Client: The target is an Rrf2 family transcriptional regulator from a Chitinophagaceae bacterium. The site is mostly helical, with hydrophobic patches among charged residues.

Target sequence: MFSKTCEYGLRACVFIAIKSEKGRKLGIQEIAKEIESPMYFTGKILQNLVKAKIISSAKGPNGGFFIPPDARDITLIKILEVLGCDSFFHQCALGLKDCSDNHPCPMHHEFKPFREGLLELLTNTTIQQLASDIRLGKGYITNLNIQKK

Starting 69-residue minibinder: DDDAEDFLEILLLLLEFLMDVSDKGYKRQIKRLFKQFQKFSKKQDSFFPFFKRFRFFKAFKRFRKRIRD

Structure prediction before any mutation:
């Protein structure tokens, strides 16, 4: 379940960001269909993202979910934090809470360079940057079904 | 045990997501990170047989094929 929350949440943010650059607000049914997630589960994810101010929502006949054009850049690590998917970066692979350079588990030093490299990539990549890259045709094979526009 | 499996599945999903939505610039970084992870997982096979679990193996093989292509 944790992996699906992260997968659907990241895919939803990318899809919304791409469509928001065209001025659209997206309904929950369209988002759920695009990311291939059950509508109720999609709704829970979107509500959490709105509460954390990652995305915006508007009510009414022209309402929906969107990312405002003047929104601050949103890093992938921030989205993972909001969705509760960032434990990877705060715990060792054995699940020990107090694993650190001062109290290393047997795997700490072997795993640290990988964890730090991934964290750097997720911290330096924004959803707006990804949306822009995909729109400009820099996108590649994807599971998001969004290059066919 | 279940937490460790979820942890590894999240990792593979993140790498697959990045391969799906990024340009060639991230592909080199993702390949380097994956190589480090393979090195790590091989050293831990005797202590962590869950690295050989069926679901992780399927996702791992799928991602490995994508990197090669």
């Amino acid at each position: 379940m944790f992996s699906k929350t992260c997968e659907y949440g990241l895919r939803a943010c990318v899809f919304i960001a791409i469509k928001s650059e065209k001025g659209r607000k997206l309904g929950i049914q369209e988002i759920a269909k695009e990311i291939e997630s059950p509508m109720y589960f999609t709704g829970k994810i979107l509500q959490n993202l709105v509460k954390a101010k990652i995305i915006s929502s508007a009510k009414g006949p022209n309402g929906g979910f969107f990312i405002p054009p003047d929104a601050r850049d949103i890093t992938l690590i921030k989205i993972l934090e909001v969705l509760g998917c960032d434990s990877f970066f705060h715990q060792c692979a054995l699940g020990l809470k107090d694993c650190s350079d001062n109290h290393p588990c047997p795997m700490h030093h072997e795993f640290k360079p990988f964890r730090e490299g991934l964290l750097e990539l997720l911290t330096n990549t924004t959803i707006q940057q990804l949306a822009s890259d995909i729109r400009l045709g820099k996108g590649y094979i994807t599971n998001l079904n969004i290059q066919k526009k | 045990d279940d937490d460790a499996e979820d942890f590894l599945e999240i990792l593979l999903l993140l790498l697959e997501f990045l391969m799906d939505v990024s340009d060639k610039g991230y592909k080199r970084q993702i390949k380097r990170l994956f190589k480090q992870f393979q090195k790590f997982s091989k050293k831990q096979d005797s202590f962590f047989p869950f690295f050989k679990r069926f679901r992780f193996f399927k996702a791992f093989k799928r991602f490995r094929k994508r990197i090669r292509d």

Consultant: The binder engages mainly through its first two helices. All structures here, and all verdicts on binding, are computed rather than measured.

Client: The first design changes the binder by L13->M/D23->S/Y26->P/L33->E. In helix 1, L13 touches target S3 and E7, and loop residue D23 lies near target D133. In helix 2, Y26 touches target L121 and T125, and L33 target F114, G117 and L118. Stronger or weaker?

Consultant: Neither; predicted binding is equivalent, so the start remains the running best. M13 meets target C6 and E7, P26 loses a hydrogen bond to target T125, and E33 keeps only target F114. Removing the repulsion at position 23 may offset those losses.

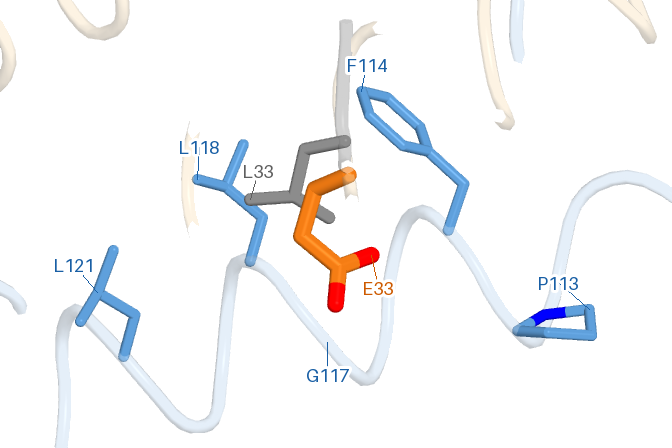
L33->E near target F114, G117 and L118, with the old side chain gray, the new orange and target residues blue. Dashes in these pictures mark polar contacts in a single prediction; the discussion ignores those that don't recur across predictions.

Client: In helix 1, L14 rests on target L80, while D20 grazes target Y140 and I141. Does L14->K/D20->Y outperform the running best?

Consultant: No, it is predicted to underperform. No reliable pose emerges; burying lysine's charge in a hydrophobic spot is one possible cause.

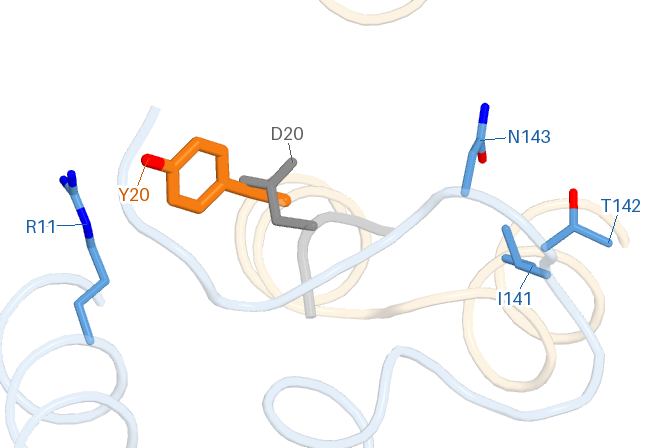
D20->Y near target R11 and I141.

Client: Take L13->Y/F17->M/D20->Q/Q29->F. F17, in helix 1, covers target L10, R11, V14 and L130; Q29, in helix 2, skims target L121. Would this bind less well?

Consultant: No, about as well by prediction, so it isn't kept. In a shifted pose, M17 holds target V14 and L130 while Y13 takes over target L10 and R11, perhaps compensating.

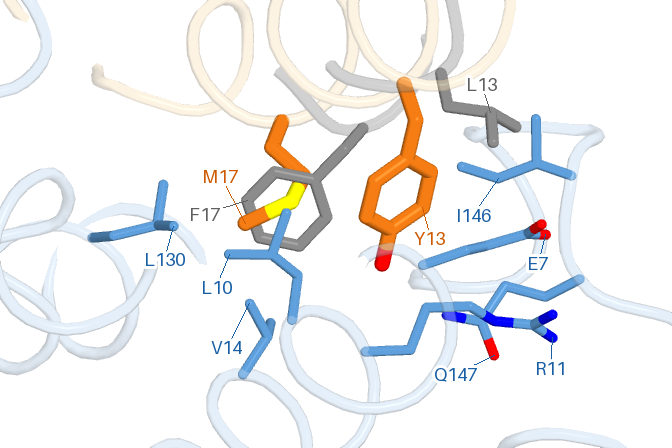
F17->M/L13->Y near target L10, R11, V14 and L130.

Client: Summarise the effect of F7->Q/I10->Y/L13->K/F17->V, all in helix 1. F7 lies against target F88, A93 and F111, and I10 against target F2 and S3.

Consultant: Enhanced predicted binding, making this the running best. The pose shifts, Q7 hydrogen-bonds to target Q91, and Y10, K13, L14 and V17 gather around target F2. Binder D20 also gains a salt bridge to target R11. That rearrangement may explain the gain, but no single change can be credited.

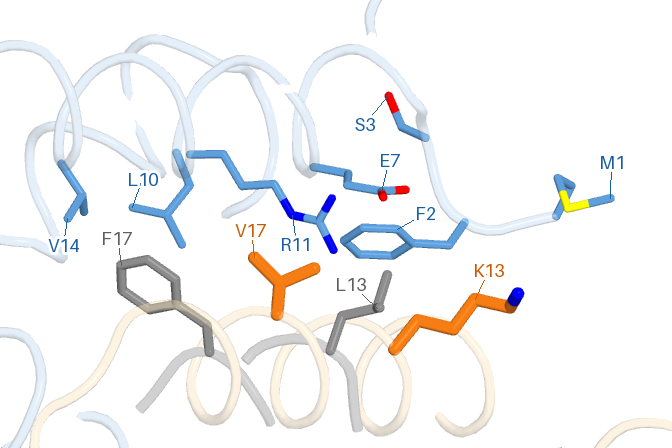
F17->V/L13->K near target F2, E7 and L10.

Client: Q44, in helix 2, now only brushes target E110. Is Q44->H a stronger or weaker candidate?

Consultant: Stronger, the prediction suggests, and it carries forward. H44 hydrogen-bonds to target E110 and lies against target P106 and M107. Its ring probably suits this mixed patch by offering both a flat surface and a polar nitrogen.

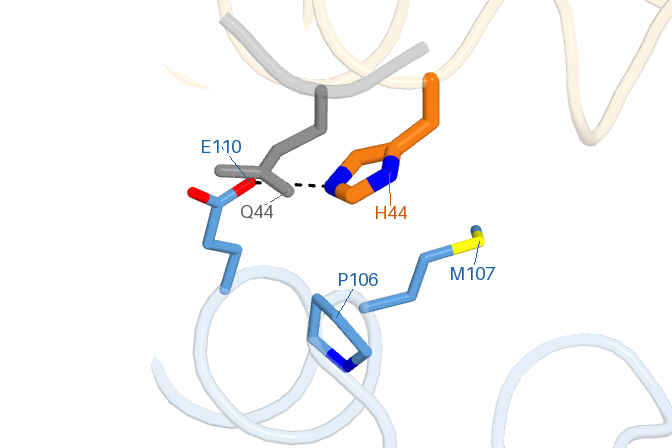
Q44->H near target P106, M107 and E110.

Client: Binder D20 pairs with target R11. Is it fair to say D20->N beats the running best?

Consultant: No, it is expected to bind less well. N20 makes no lasting contact, and binder V17 also loses target R11. Asparagine is similar in size but neutral, so the charge probably matters.

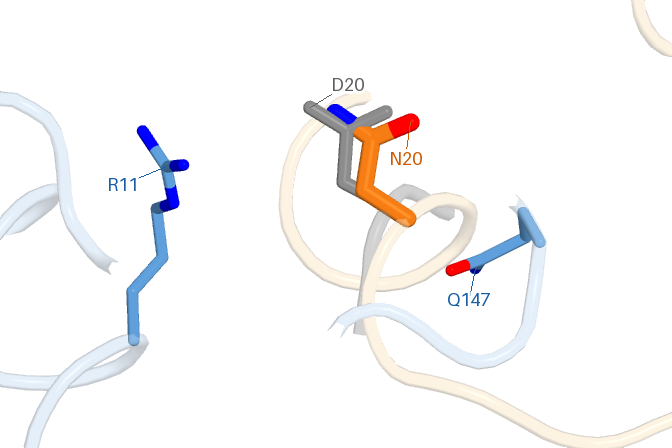
D20->N near target R11.

Client: Next is A4->V/V21->A/Y26->L/Q29->L. In helix 1, A4 touches target L94, and V21 target R11 and V14. Y26 hydrogen-bonds to target Q129 and D133, and shares target L121 with Q29. Would binding suffer?

Consultant: Yes, predicted binding is far poorer, with no dependable pose. Lost packing and hydrogen bonds could contribute, but the changes can't be separated.

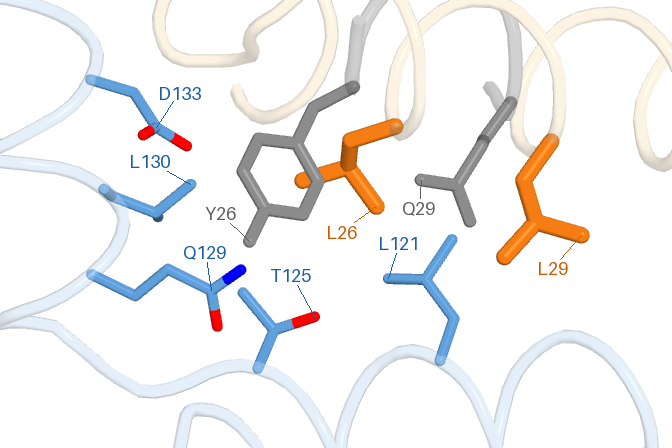
Y26->L/Q29->L near target L121, Q129 and D133.

Client: What follows from L8->W/D20->E/F37->E/F47->W? In helix 1, L8 touches target L94 and D20 target R11. In helix 2, F37 touches target F114, and F47 has no stable partner.

Consultant: Greatly reduced predicted binding. Without a trustworthy pose the cause is uncertain, though a charged E37 would plausibly sit badly against target F114.

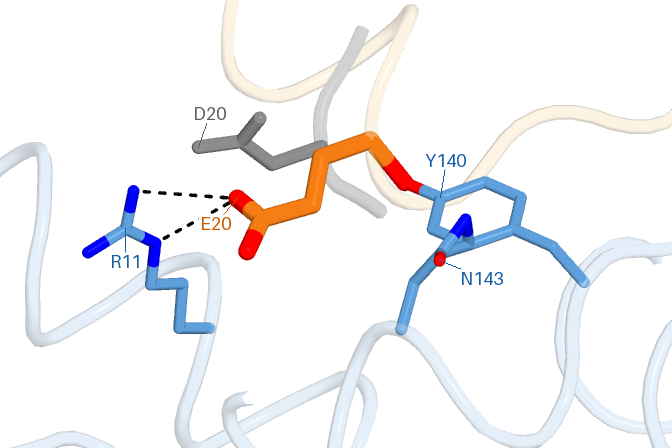
D20->E near target R11 and Y140.

Client: L8->F/V21->I/F37->L alters the residues facing target L94, the R11 and V14 patch, and F114, respectively. Stronger or weaker?

Consultant: Stronger, as modelled; it becomes the running best. All three keep their partners, and I21 also reaches target L130. These swaps stay hydrophobic and may refine the fit, though none is isolated.

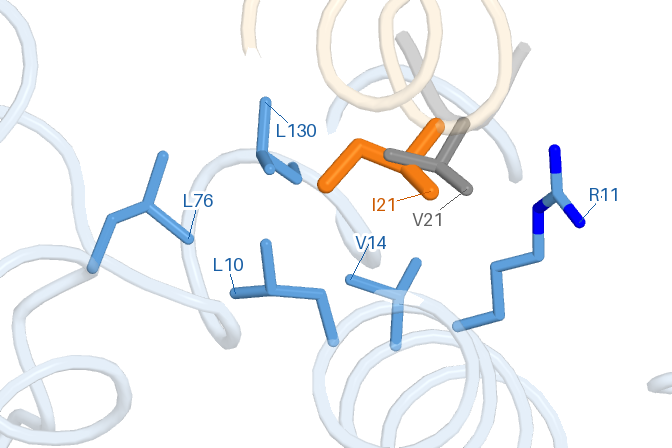
V21->I near target R11, V14 and L130.

Client: L33 sits on target F114, G117 and L118, and F47 now touches target M107. Does L33->A/F47->Y outperform the running best?

Consultant: No, its computed binding is weaker. Y47 keeps target M107, but A33 reaches only target F114. Lost packing may contribute, although E33 lost the same contacts in the first design without a net cost, alongside different changes.

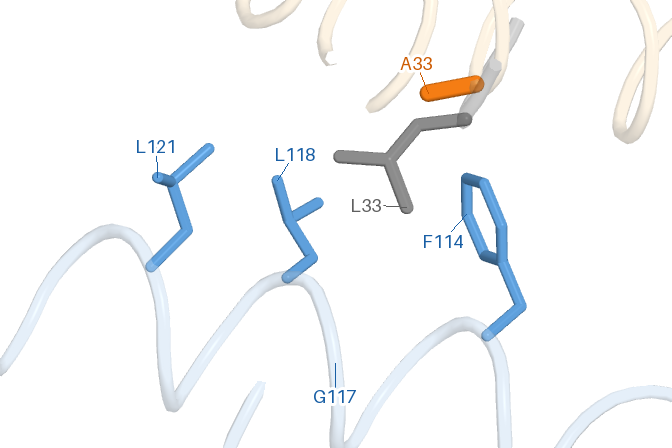
L33->A near target F114, G117 and L118.

Client: L11, in helix 1, contacts target F88, F111 and F114, and D23 lies against target D133. Would L11->A/D23->S bind less well?

Consultant: No, it is predicted to bind better, and both changes carry forward. S23 hydrogen-bonds to target D133, A11 keeps only target F114, and in a shifted pose Q7 hydrogen-bonds to target R115. Replacing an acid beside an acid plausibly helps, and the small alanine may let the helix resettle.

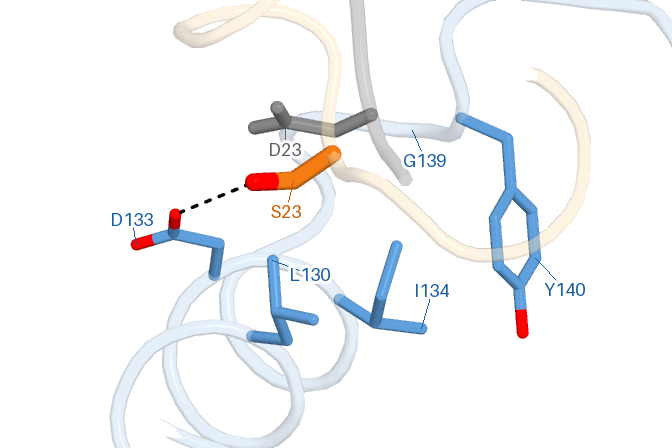
D23->S near target D133 and G139.

Client: Y26 now rests on target L121, T125 and L130. Summarise the effect of Y26->V.

Consultant: Essentially unaltered predicted binding, so Y26 stays. V26 retains only target L130, while binder Q7 trades target R115 for backbone hydrogen bonds. The large ring appears dispensable.

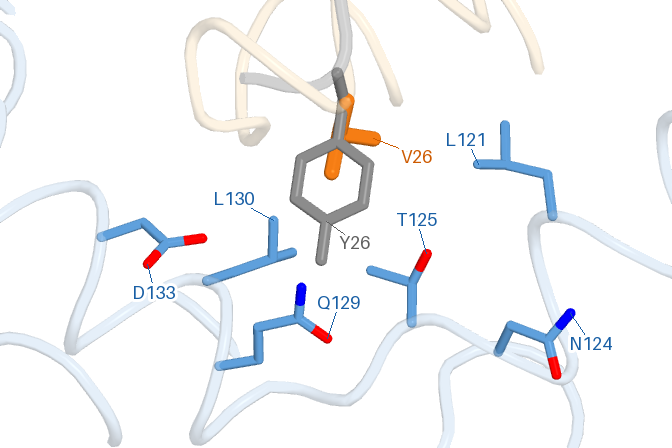
Y26->V near target L121, T125 and L130.

Client: Neither R32, in helix 2, nor F56, in helix 3, has a steady target partner. Is R32->P/F56->D stronger or weaker?

Consultant: Weaker, by prediction. Neither new residue engages the target, so direct contacts don't explain it. Proline may distort its helix, or aspartate may unsettle the fold; binder S22 and K24 do lose backbone hydrogen bonds to target I141 and G139.

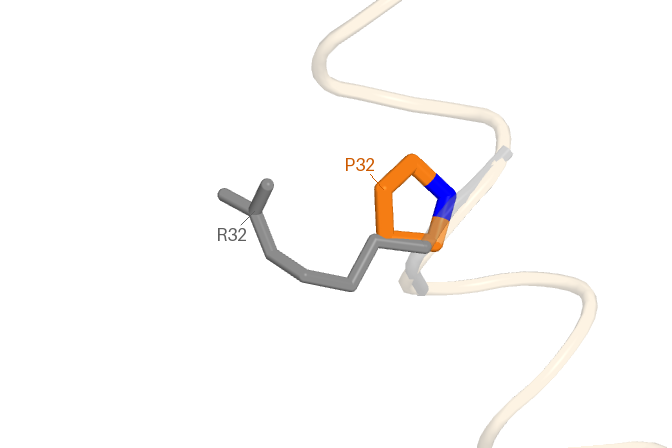
R32->P, with no target residue close enough to draw.

Client: A4 now touches target M107. Does A4->V outperform the running best?

Consultant: No, predicted performance is on par, and A4 stays. Valine meets the same methionine, so its extra bulk apparently adds little.

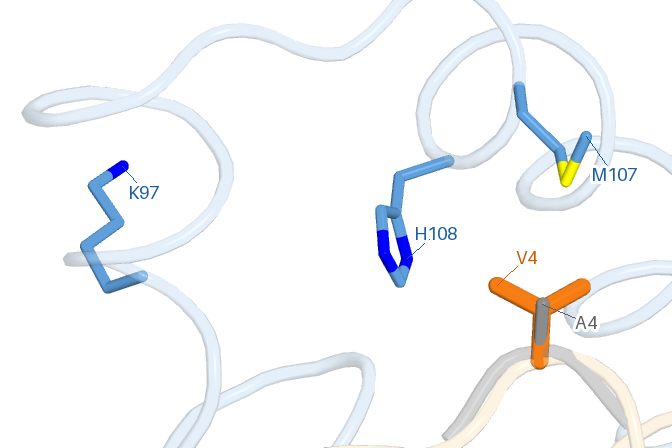
A4->V near target K97, M107 and H108.

Client: Consider D20->P/Y26->F/Q29->S/L33->I. D20 pairs with target R11, and the other three line the target helix around L121. Would it bind less well?

Consultant: Yes, far less well in the model. The helix 2 replacements keep their partners, but P20 loses the salt bridge and the pose shifts. Losing the charge and putting proline in a helix are the likeliest causes.

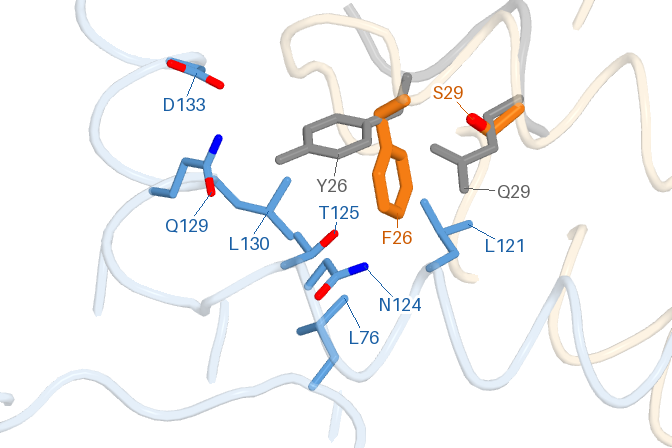
Y26->F/Q29->S near target L76, L121, T125 and L130.

Client: What is the consequence of D1->E/I21->V/I30->L/F40->W? Terminal D1 grazes target K97, and I21 touches target R11 and V14. In helix 2, I30 skims target L121 and I141, and F40 covers target M107, E110 and F111.

Consultant: Reduced predicted binding. V21 keeps its partners, L30 packs more closely and W40 adds target A93, while Q7 loses its bond to target R115. These mixed contacts give no clear explanation.

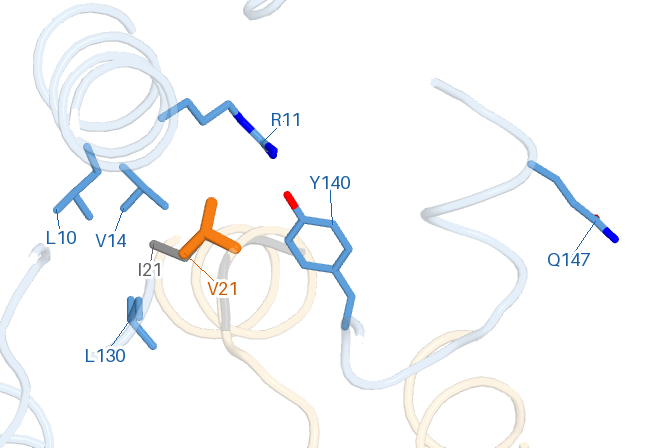
I21->V near target R11 and V14.

Client: Y10 contacts target M1, F2, F88 and F89, and hydrogen-bonds to the backbone of target C85. Is Y10->K stronger or weaker?

Consultant: Weaker, the model suggests. K10 keeps only target M1 and F2, and a new salt bridge from binder K13 to target E7 doesn't compensate. Lysine probably cannot replace a ring in this aromatic cluster.

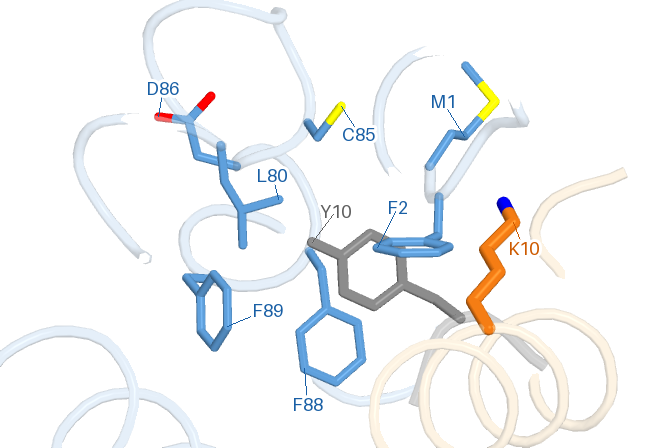
Y10->K near target F2, C85, F88 and F89.

Client: Take I21->H/S23->A/L37->F/F40->Y. I21 touches target R11 and V14, S23 bonds to target D133, L37 meets target F114, and F40 target M107, E110 and F111. Does it beat the running best?

Consultant: No, it is predicted to fall far short. F37 and Y40 keep their partners and H21 hydrogen-bonds to target R11, but A23 cannot supply serine's hydrogen bond. That loss, or a polar ring against target V14, may contribute.

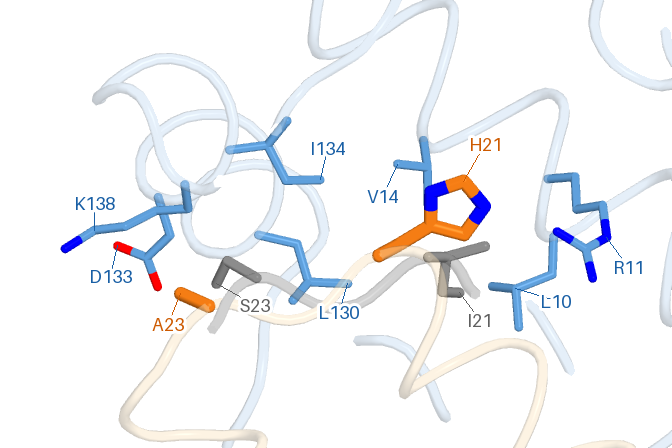
I21->H/S23->A near target R11, V14 and D133.

Client: Which design is best overall?

Consultant: The one carrying F7->Q/L8->F/I10->Y/L11->A/L13->K/F17->V/V21->I/D23->S/F37->L/Q44->H. It is predicted to bind far better than the start, with a confidently modelled interface.

Final sequence: DDDAEDQFEYALKLLEVLMDISSKGYKRQIKRLFKQLQKFSKKHDSFFPFFKRFRFFKAFKRFRKRIRD

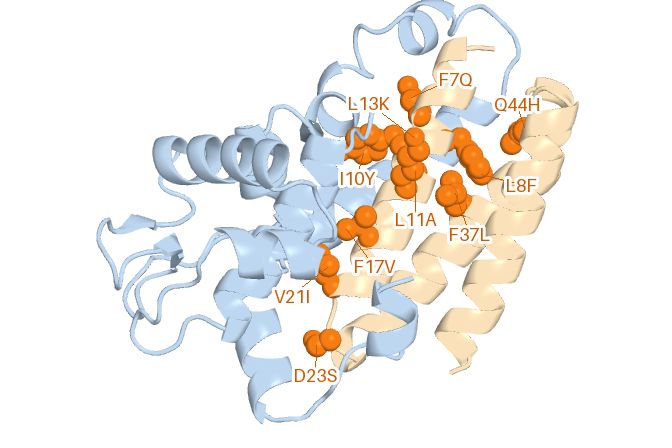
The final complex, with the target pale blue, the binder pale orange and side chains that differ from the start as orange spheres.

Client: What does this target want from a binder?

Consultant: Single changes give the clearest evidence. The predictions favor tyrosine at binder position 10 among target F2, F88 and F89, aspartate at 20 opposite target R11, and histidine at 44 beside target M107 and E110.

Grouped changes suggest, less firmly, isoleucine at 21 against target V14, serine at 23 beside target D133, and compact residues at 11 and 17. In the model, binder L14 and L18 meet target L122, L33 and L37 cover target F114, and F40 covers target F111, which argues for hydrophobic side chains there. Positions 4 and 26 each tolerate valine.

The predictions disfavor neutralising position 20 or putting lysine at 10. Charges at 14 or 37 and prolines at 20 or 32 also look best avoided, though each appears only alongside other changes.